Target, the toxin ParE1 from Planktotalea frisia: MSSFFVSDAASLRINEIYRCTRKTWGDPQARKYILGLFDLFDQLARRERPWRVIPAEFGVQGYFTQYEKHFLFWRKRKDGGISILSILAQNMDVANHLSSDAK

Starting binder, a nanobody numbered sequentially along its chain: EVQLQASGGGFVQPGGSLRLSCAASGATLSTYTPGWFRQAPGKEREFVSAITRSGGTSHYYADSVKGRFTISRDNSKNTVYLQMNSLRAEDTATYYCAWLEGGFGPSAQMYWGQGTQVTVSS

The predicted pose of the binder on its target:
Amino acid sequence: MSSFFVSDAASLRINEIYRCTRKTWGDPQARKYILGLFDLFDQLARRERPWRVIPAEFGVQGYFTQYEKHFLFWRKRKDGGISILSILAQNMDVANHLSSDAK
Amino acid sequence: EVQLQASGGGFVQPGGSLRLSCAASGATLSTYTPGWFRQAPGKEREFVSAITRSGGTSHYYADSVKGRFTISRDNSKNTVYLQMNSLRAEDTATYYCAWLEGGFGPSAQMYWGQGTQVTVSS
């Protein structure tokens, strides 16, 4: 049983984040960023990190957490774990991209 | 000082299997988030898989290896494994393991080791 489940949309975002971080800041930073991201998923699934409610204007029910230069969007699951809906850079059009990823 | 050693690579035919191991001296695996990365000749390094600190069921795989590769950990042996099944020519690469200490953030440290070569060819 997994403590977190990563949606297809979030998985594509993770791949993009890894490639972009590698190109911009190099391999060591990219490796650190992606492993730290998965550790954060686990901490959220165990409710060990703070989170906020997604603002209503974005039209998506759920929570978000800041991770470095990105916002991580997620929901609680009935089995006690979490689903990762999307991961968007803080400078992206969150309203547009989040609603598309969370459908 | 933590040093990681990846091993278990080799030559294998398409469709074959290999099991990679990554062990360390001087560190306790249970406090780290381990992962596997690979780099093919002439290409950029890419992420393969990660397993979280909380257990063997909290893992993630790159799309290119889902269903074929399985990451696992044995804390009693201080070792992380990558079971690679249904190998394809495009899996040919040097495979590297990394362990992230203490979770996330700019102050977290990551340990990295020498890679092990996997060659898939008929």

The site was a largely helical face of the target. Its nonpolar middle, around Tyr18, Ile34, Leu35 and Phe38, lay beneath the binder's framework residues Phe37, Phe47 and Tyr60. The binder's CDR2 faced the target's N-terminal segment and the acidic Asp39 and Asp42, while CDR3 ran from Lys32 toward Tyr67. All structures and binding effects here were computed rather than measured, and may be mistaken.

The first variant combined T52V, R53Q and P106L. In CDR2, Thr52 had rested on the target's Phe4 and Asp42, and Arg53 had formed a salt bridge with Asp39; Pro106 in CDR3 had no lasting contact. With these mutations, predicted affinity fell sharply. The binder could not be placed reliably. Losing a hydroxyl and a positive charge beside the aspartates may have contributed.

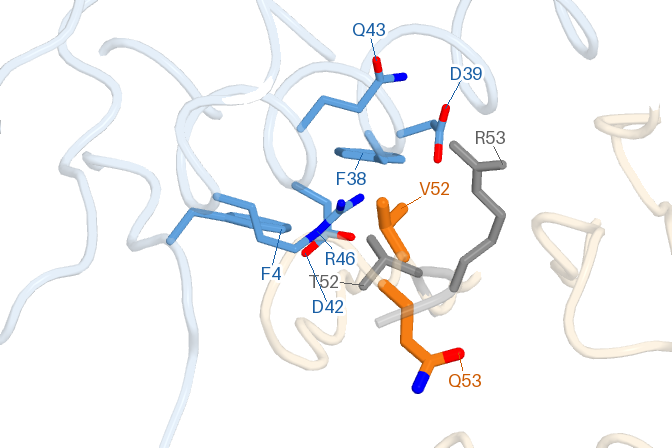
T52V and R53Q overlaid on the earlier pose near Phe4, Asp39 and Asp42, with old side chains gray, new ones orange and target residues blue. Only one of the repeated predictions is pictured each time, with dashes for its possible hydrogen bonds; the description keeps to bonds found in a majority of the models.

S58V replaced a CDR2 serine that hydrogen-bonded to the target's Ser3 and lay against Phe4. Modelled affinity decreased relative to the working design, the best so far and still the starting sequence. Valine touched both residues but could not supply the hydrogen bond, suggesting that this position needed a polar group.

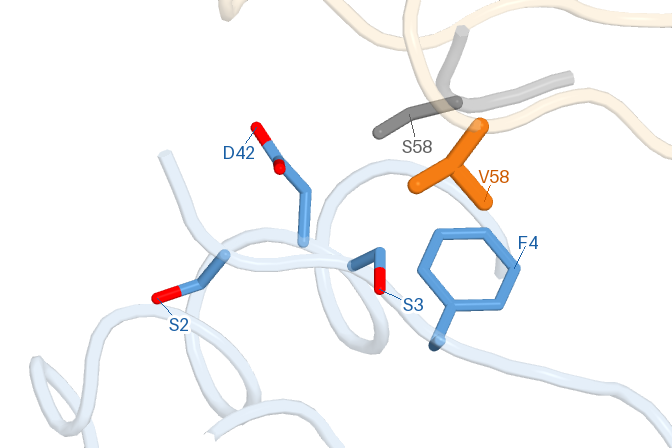
S58V beside the target's Ser2, Ser3 and Phe4.

G35K, R53L and F104L came together. Gly35 in CDR1 had grazed the target's Leu35, Arg53 had paired with Asp39, and Phe104 in CDR3 had lain against Gly36, Leu40, Arg49 and Tyr67. The set was expected to lower affinity greatly. No dependable complex emerged. A lysine may have crowded the target's leucine, though the removed salt bridge and aromatic ring were also possible causes.

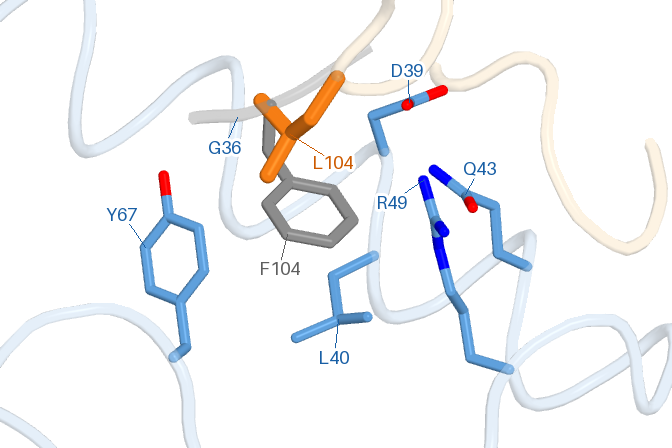
F104L overlaid on the earlier pose near the target's Gly36, Leu40, Arg49 and Tyr67.

Another variant carried T33A, G35A and G105N. Thr33 in CDR1 had hydrogen-bonded to the target's Asp39, while Gly35 and CDR3's Gly105 had brushed Leu35 and Glu68, respectively. Under these mutations, computed affinity moved far downward. The binding arrangement became uncertain. Perhaps even a methyl group was too much at position 35, but no mutation could be singled out.

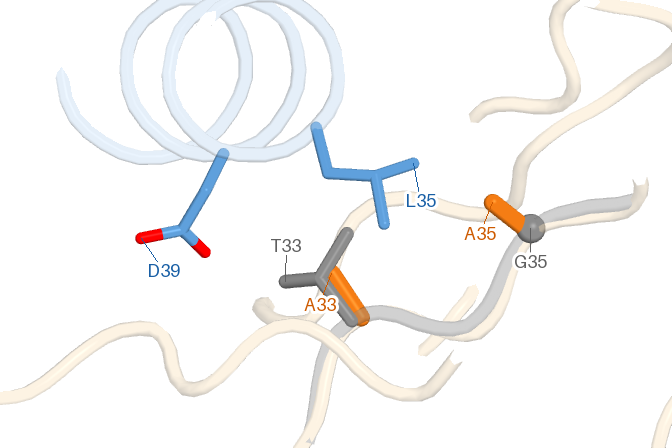
T33A and G35A overlaid on the earlier pose near the target's Leu35 and Asp39.

S54R, S58N and G105N altered the CDR2 serines that bonded to the target's Asp42 and Ser3, along with the glycine near Glu68. Predicted affinity rose, and all three entered the working design. Arg54 formed a salt bridge with Asp42, although it also approached the target's positive Arg46. Asn58 hydrogen-bonded to Asp42 and to the backbone of Ser2 and Phe4, while Asn105 found no regular partner. An amide both donates and accepts hydrogen bonds, which plausibly suited that exposed backbone, but the gain belonged to the set.

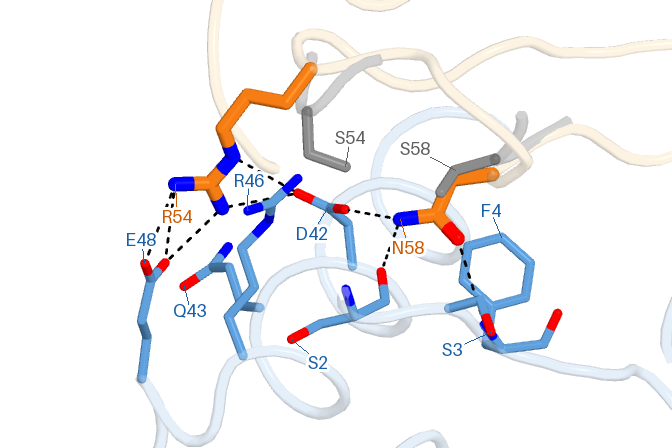
S58N and S54R among the target's Ser2, Phe4, Asp42 and Arg46.

G102S changed a CDR3 glycine that skimmed the target's Asp39. Modelled affinity roughly matched that of the working design, which was retained. Serine made equally little contact. The binder's Arg53 lost its salt bridge to Asp39, suggesting that this pairing was not essential.

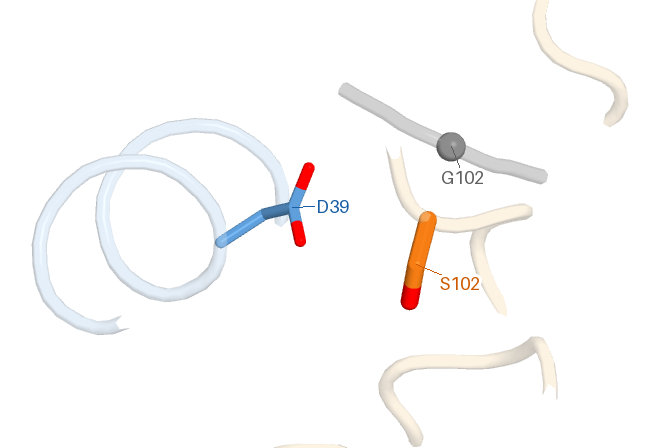
G102S next to the target's Asp39.

N105W put a large ring where asparagine had made no lasting contact. The mutation was expected to lower affinity. Tryptophan nevertheless lay against the target's Trp25, Lys32, Tyr33 and Glu68 and hydrogen-bonded to Gln29. Meanwhile the binder's Thr52 lost its contact with Phe38, so accommodating the ring may have disturbed the fit elsewhere.

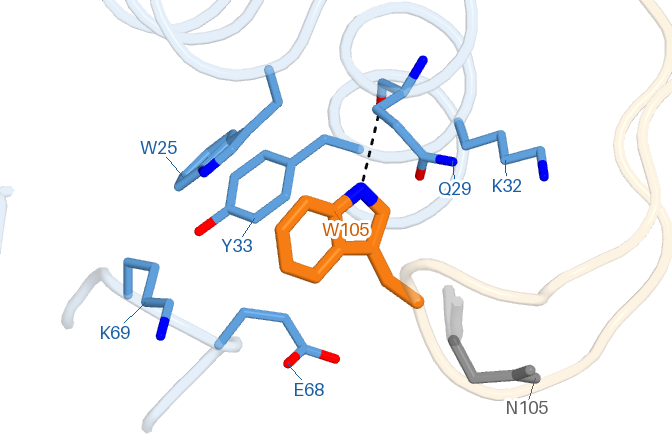
N105W among the target's Trp25, Gln29, Lys32, Tyr33 and Glu68.

T57W, F104N and M110I were then combined. Thr57 in CDR2 had lightly touched the target's Ser3; in CDR3, Phe104 had rested on Tyr67, and Met110 on Arg31 and Lys32. Computed affinity moved steeply downward. Trp57 found no stable partner, Asn104 only brushed Gln43 and Arg49, and Ile110 lay on Arg31 and Leu35. The binder also lost contacts with Ile14 and Phe38, so poorer nonpolar packing was a plausible cause.

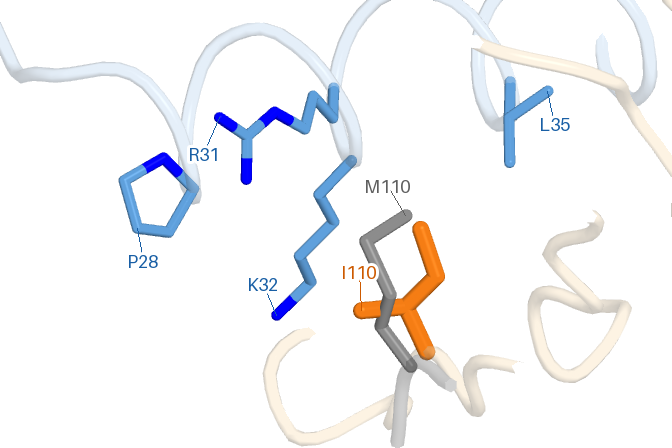
M110I near the target's Arg31, Lys32 and Leu35.

N58R replaced the amide bonded to the target's Asp42 and N-terminal backbone. Predicted affinity fell sharply, and no trustworthy placement was found. Arginine might seem a good partner for an aspartate, but it was probably too long for this space, and its side chain cannot accept hydrogen bonds.

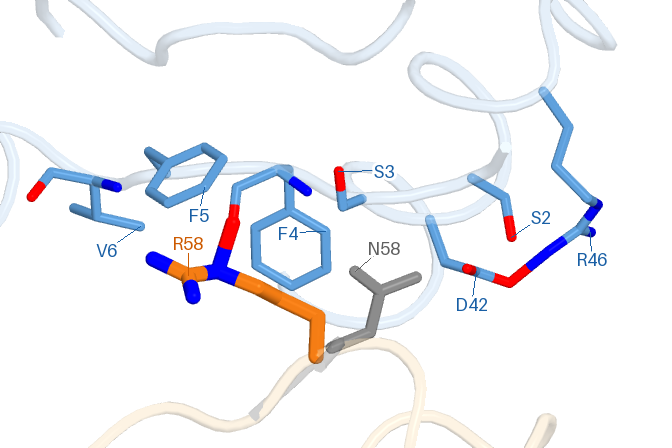
N58R near the target's Ser2, Phe4, Asp42 and Arg46.

A98L, L100V and A108K all lay in CDR3. Ala98 had grazed the target's Arg31 and Leu35, Leu100 had covered Lys32 and Leu35, and the backbone of Ala108 had bonded to Lys32. Modelled affinity decreased greatly relative to the working design. The new residues kept these partners, with Leu98 making fuller contact, but the binder lost its salt bridge to Asp27 and contacts with Ile14 and Phe38. Added bulk or a lysine beside Lys32 may have shifted the interface.

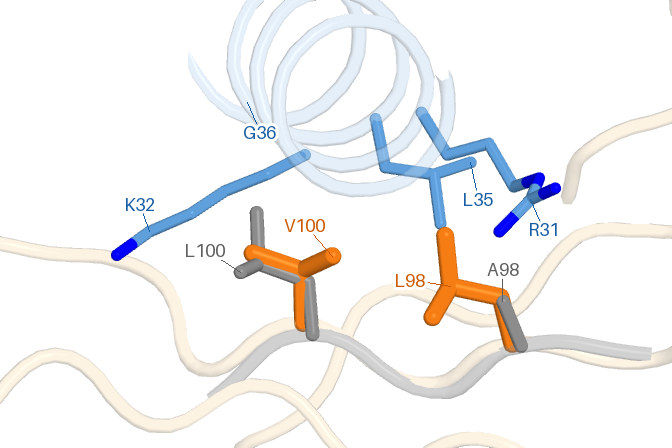
L100V and A98L against the target's Arg31, Lys32 and Leu35.

T52N exchanged a threonine nestled among the target's Phe4, Phe38 and Asp42. This single mutation was expected to lower affinity severely. Asparagine touched only Asp42. Threonine had probably suited this mixed pocket by offering a methyl group to the rings and a hydroxyl to the acid.

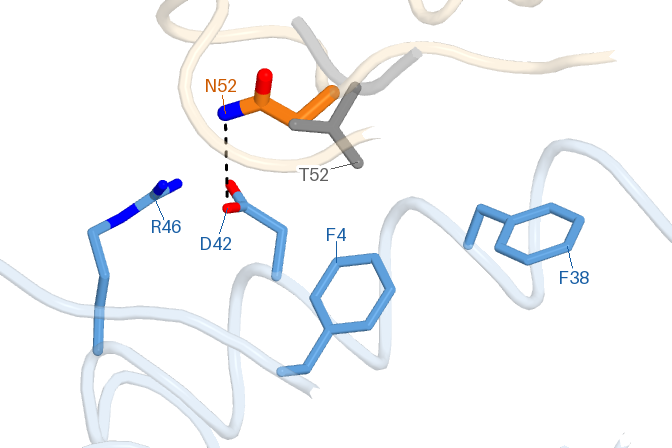
T52N among the target's Phe4, Phe38 and Asp42.

R54S restored the original serine, replacing the arginine that paired with the target's Asp42 near Arg46. Computed affinity moved upward, and this variant became the working design. Serine hydrogen-bonded to both residues, presumably serving the acid without repelling the base. The earlier gain therefore seemed to have come despite Arg54.

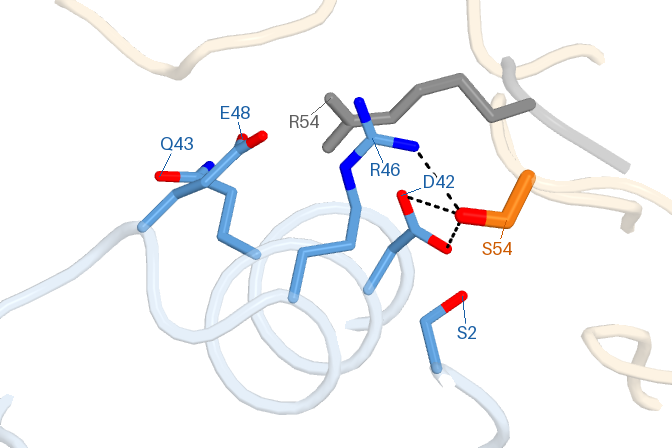
R54S beside the target's Asp42 and Arg46.

G102S, N105G and A108G reshaped CDR3. Gly102 had skimmed the target's Asp39, Asn105 had lacked a regular partner, and Ala108 had bonded through its backbone to Lys32. Predicted affinity rose, and all three were carried forward. The new residues touched the target only lightly, but the binder's Pro106 gained contact with Lys32 and its Arg53 paired with Glu48. The glycines may have let the loop settle differently, though neither was tested alone in this step.

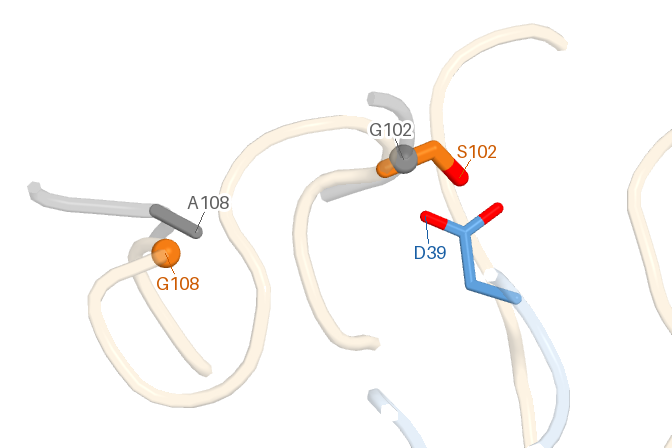
A108G and G102S, with the target's Asp39.

G108I replaced a glycine in faint contact with the target's Lys32. Modelled affinity about matched that of the working design, so glycine stayed. The backbone bond to Lys32 returned and the binder's Phe104 reached Arg49, while Pro106 left Lys32, Tyr33 and Tyr67. The loop apparently traded one set of contacts for a comparable one.

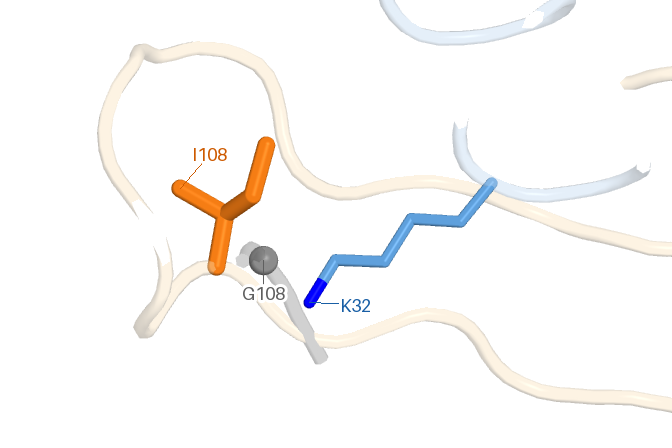
G108I beside the target's Lys32.

T33I, G35K and T52W were introduced together. Thr33 had brushed the target's Leu35 and Asp39, Gly35 had grazed Leu35, and Thr52 had touched Phe4 and Phe38 while hydrogen-bonding to Asp42. The combination was expected to lower affinity greatly. No convincing complex resulted, possibly because larger side chains could not fit so close to the helix.

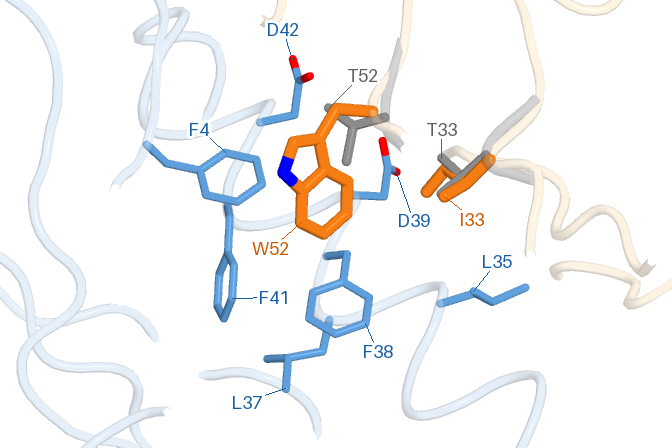
T52W and T33I overlaid on the earlier pose near the target's Phe4, Leu35, Phe38 and Asp42.

N58L, G105L and P106E formed another set. Asn58 had bonded to the target's N-terminal backbone, Gly105 had skimmed Gly36 and Tyr67, and Pro106 had lain against Lys32, Tyr33, Tyr67 and Glu68. Computed affinity moved far downward. Leu58 made no lasting contact, Leu105 reached Asp39, Leu40, Arg49 and Tyr67, and Glu106 bonded to Lys32 and Tyr67 but sat near Glu68. Lost bonds at position 58 and repulsion between the glutamates may have outweighed the additions.

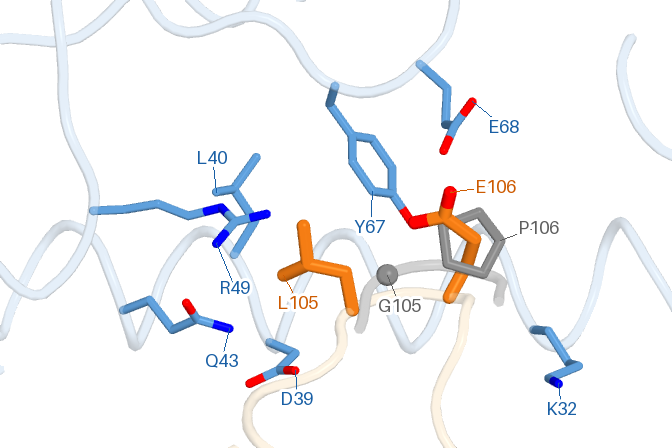
P106E and G105L near the target's Lys32, Leu40, Tyr67 and Glu68.

The best design carried S58N, G102S and A108G. Its predicted affinity was far above that of the start, and its interface was modelled with confidence.

Final sequence: EVQLQASGGGFVQPGGSLRLSCAASGATLSTYTPGWFRQAPGKEREFVSAITRSGGTNHYYADSVKGRFTISRDNSKNTVYLQMNSLRAEDTATYYCAWLESGFGPSGQMYWGQGTQVTVSS

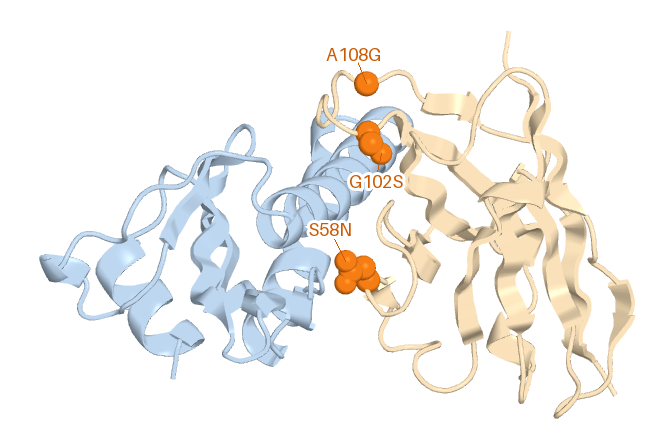
The final complex, with the target pale blue, the binder pale orange and side chains that differ from the start as orange spheres.

Overall, the predictions favored a binder that covered the target's nonpolar middle with Phe37, Phe47 and Tyr60, and the Arg31, Lys32 and Leu35 patch with Leu100, Met110 and Trp112. Of these, only positions 100 and 110 were varied, and never alone. The binder's Glu44, Arg45 and Arg53 supplied salt bridges at the edges.

The clearest preferences were for compact polar side chains in CDR2: threonine at 52 between the target's phenylalanines and Asp42, serine at 54 between Asp42 and Arg46, and asparagine at 58 against the N-terminal backbone. In CDR3, the models favored a small residue at 105 and tolerated glycine or isoleucine at 108. They disfavored nonpolar or long side chains at 58, arginine at 54 and tryptophan at 105 despite its added contacts. Enlarging the binder's Gly35 also looked risky, although that evidence came only from combined mutations.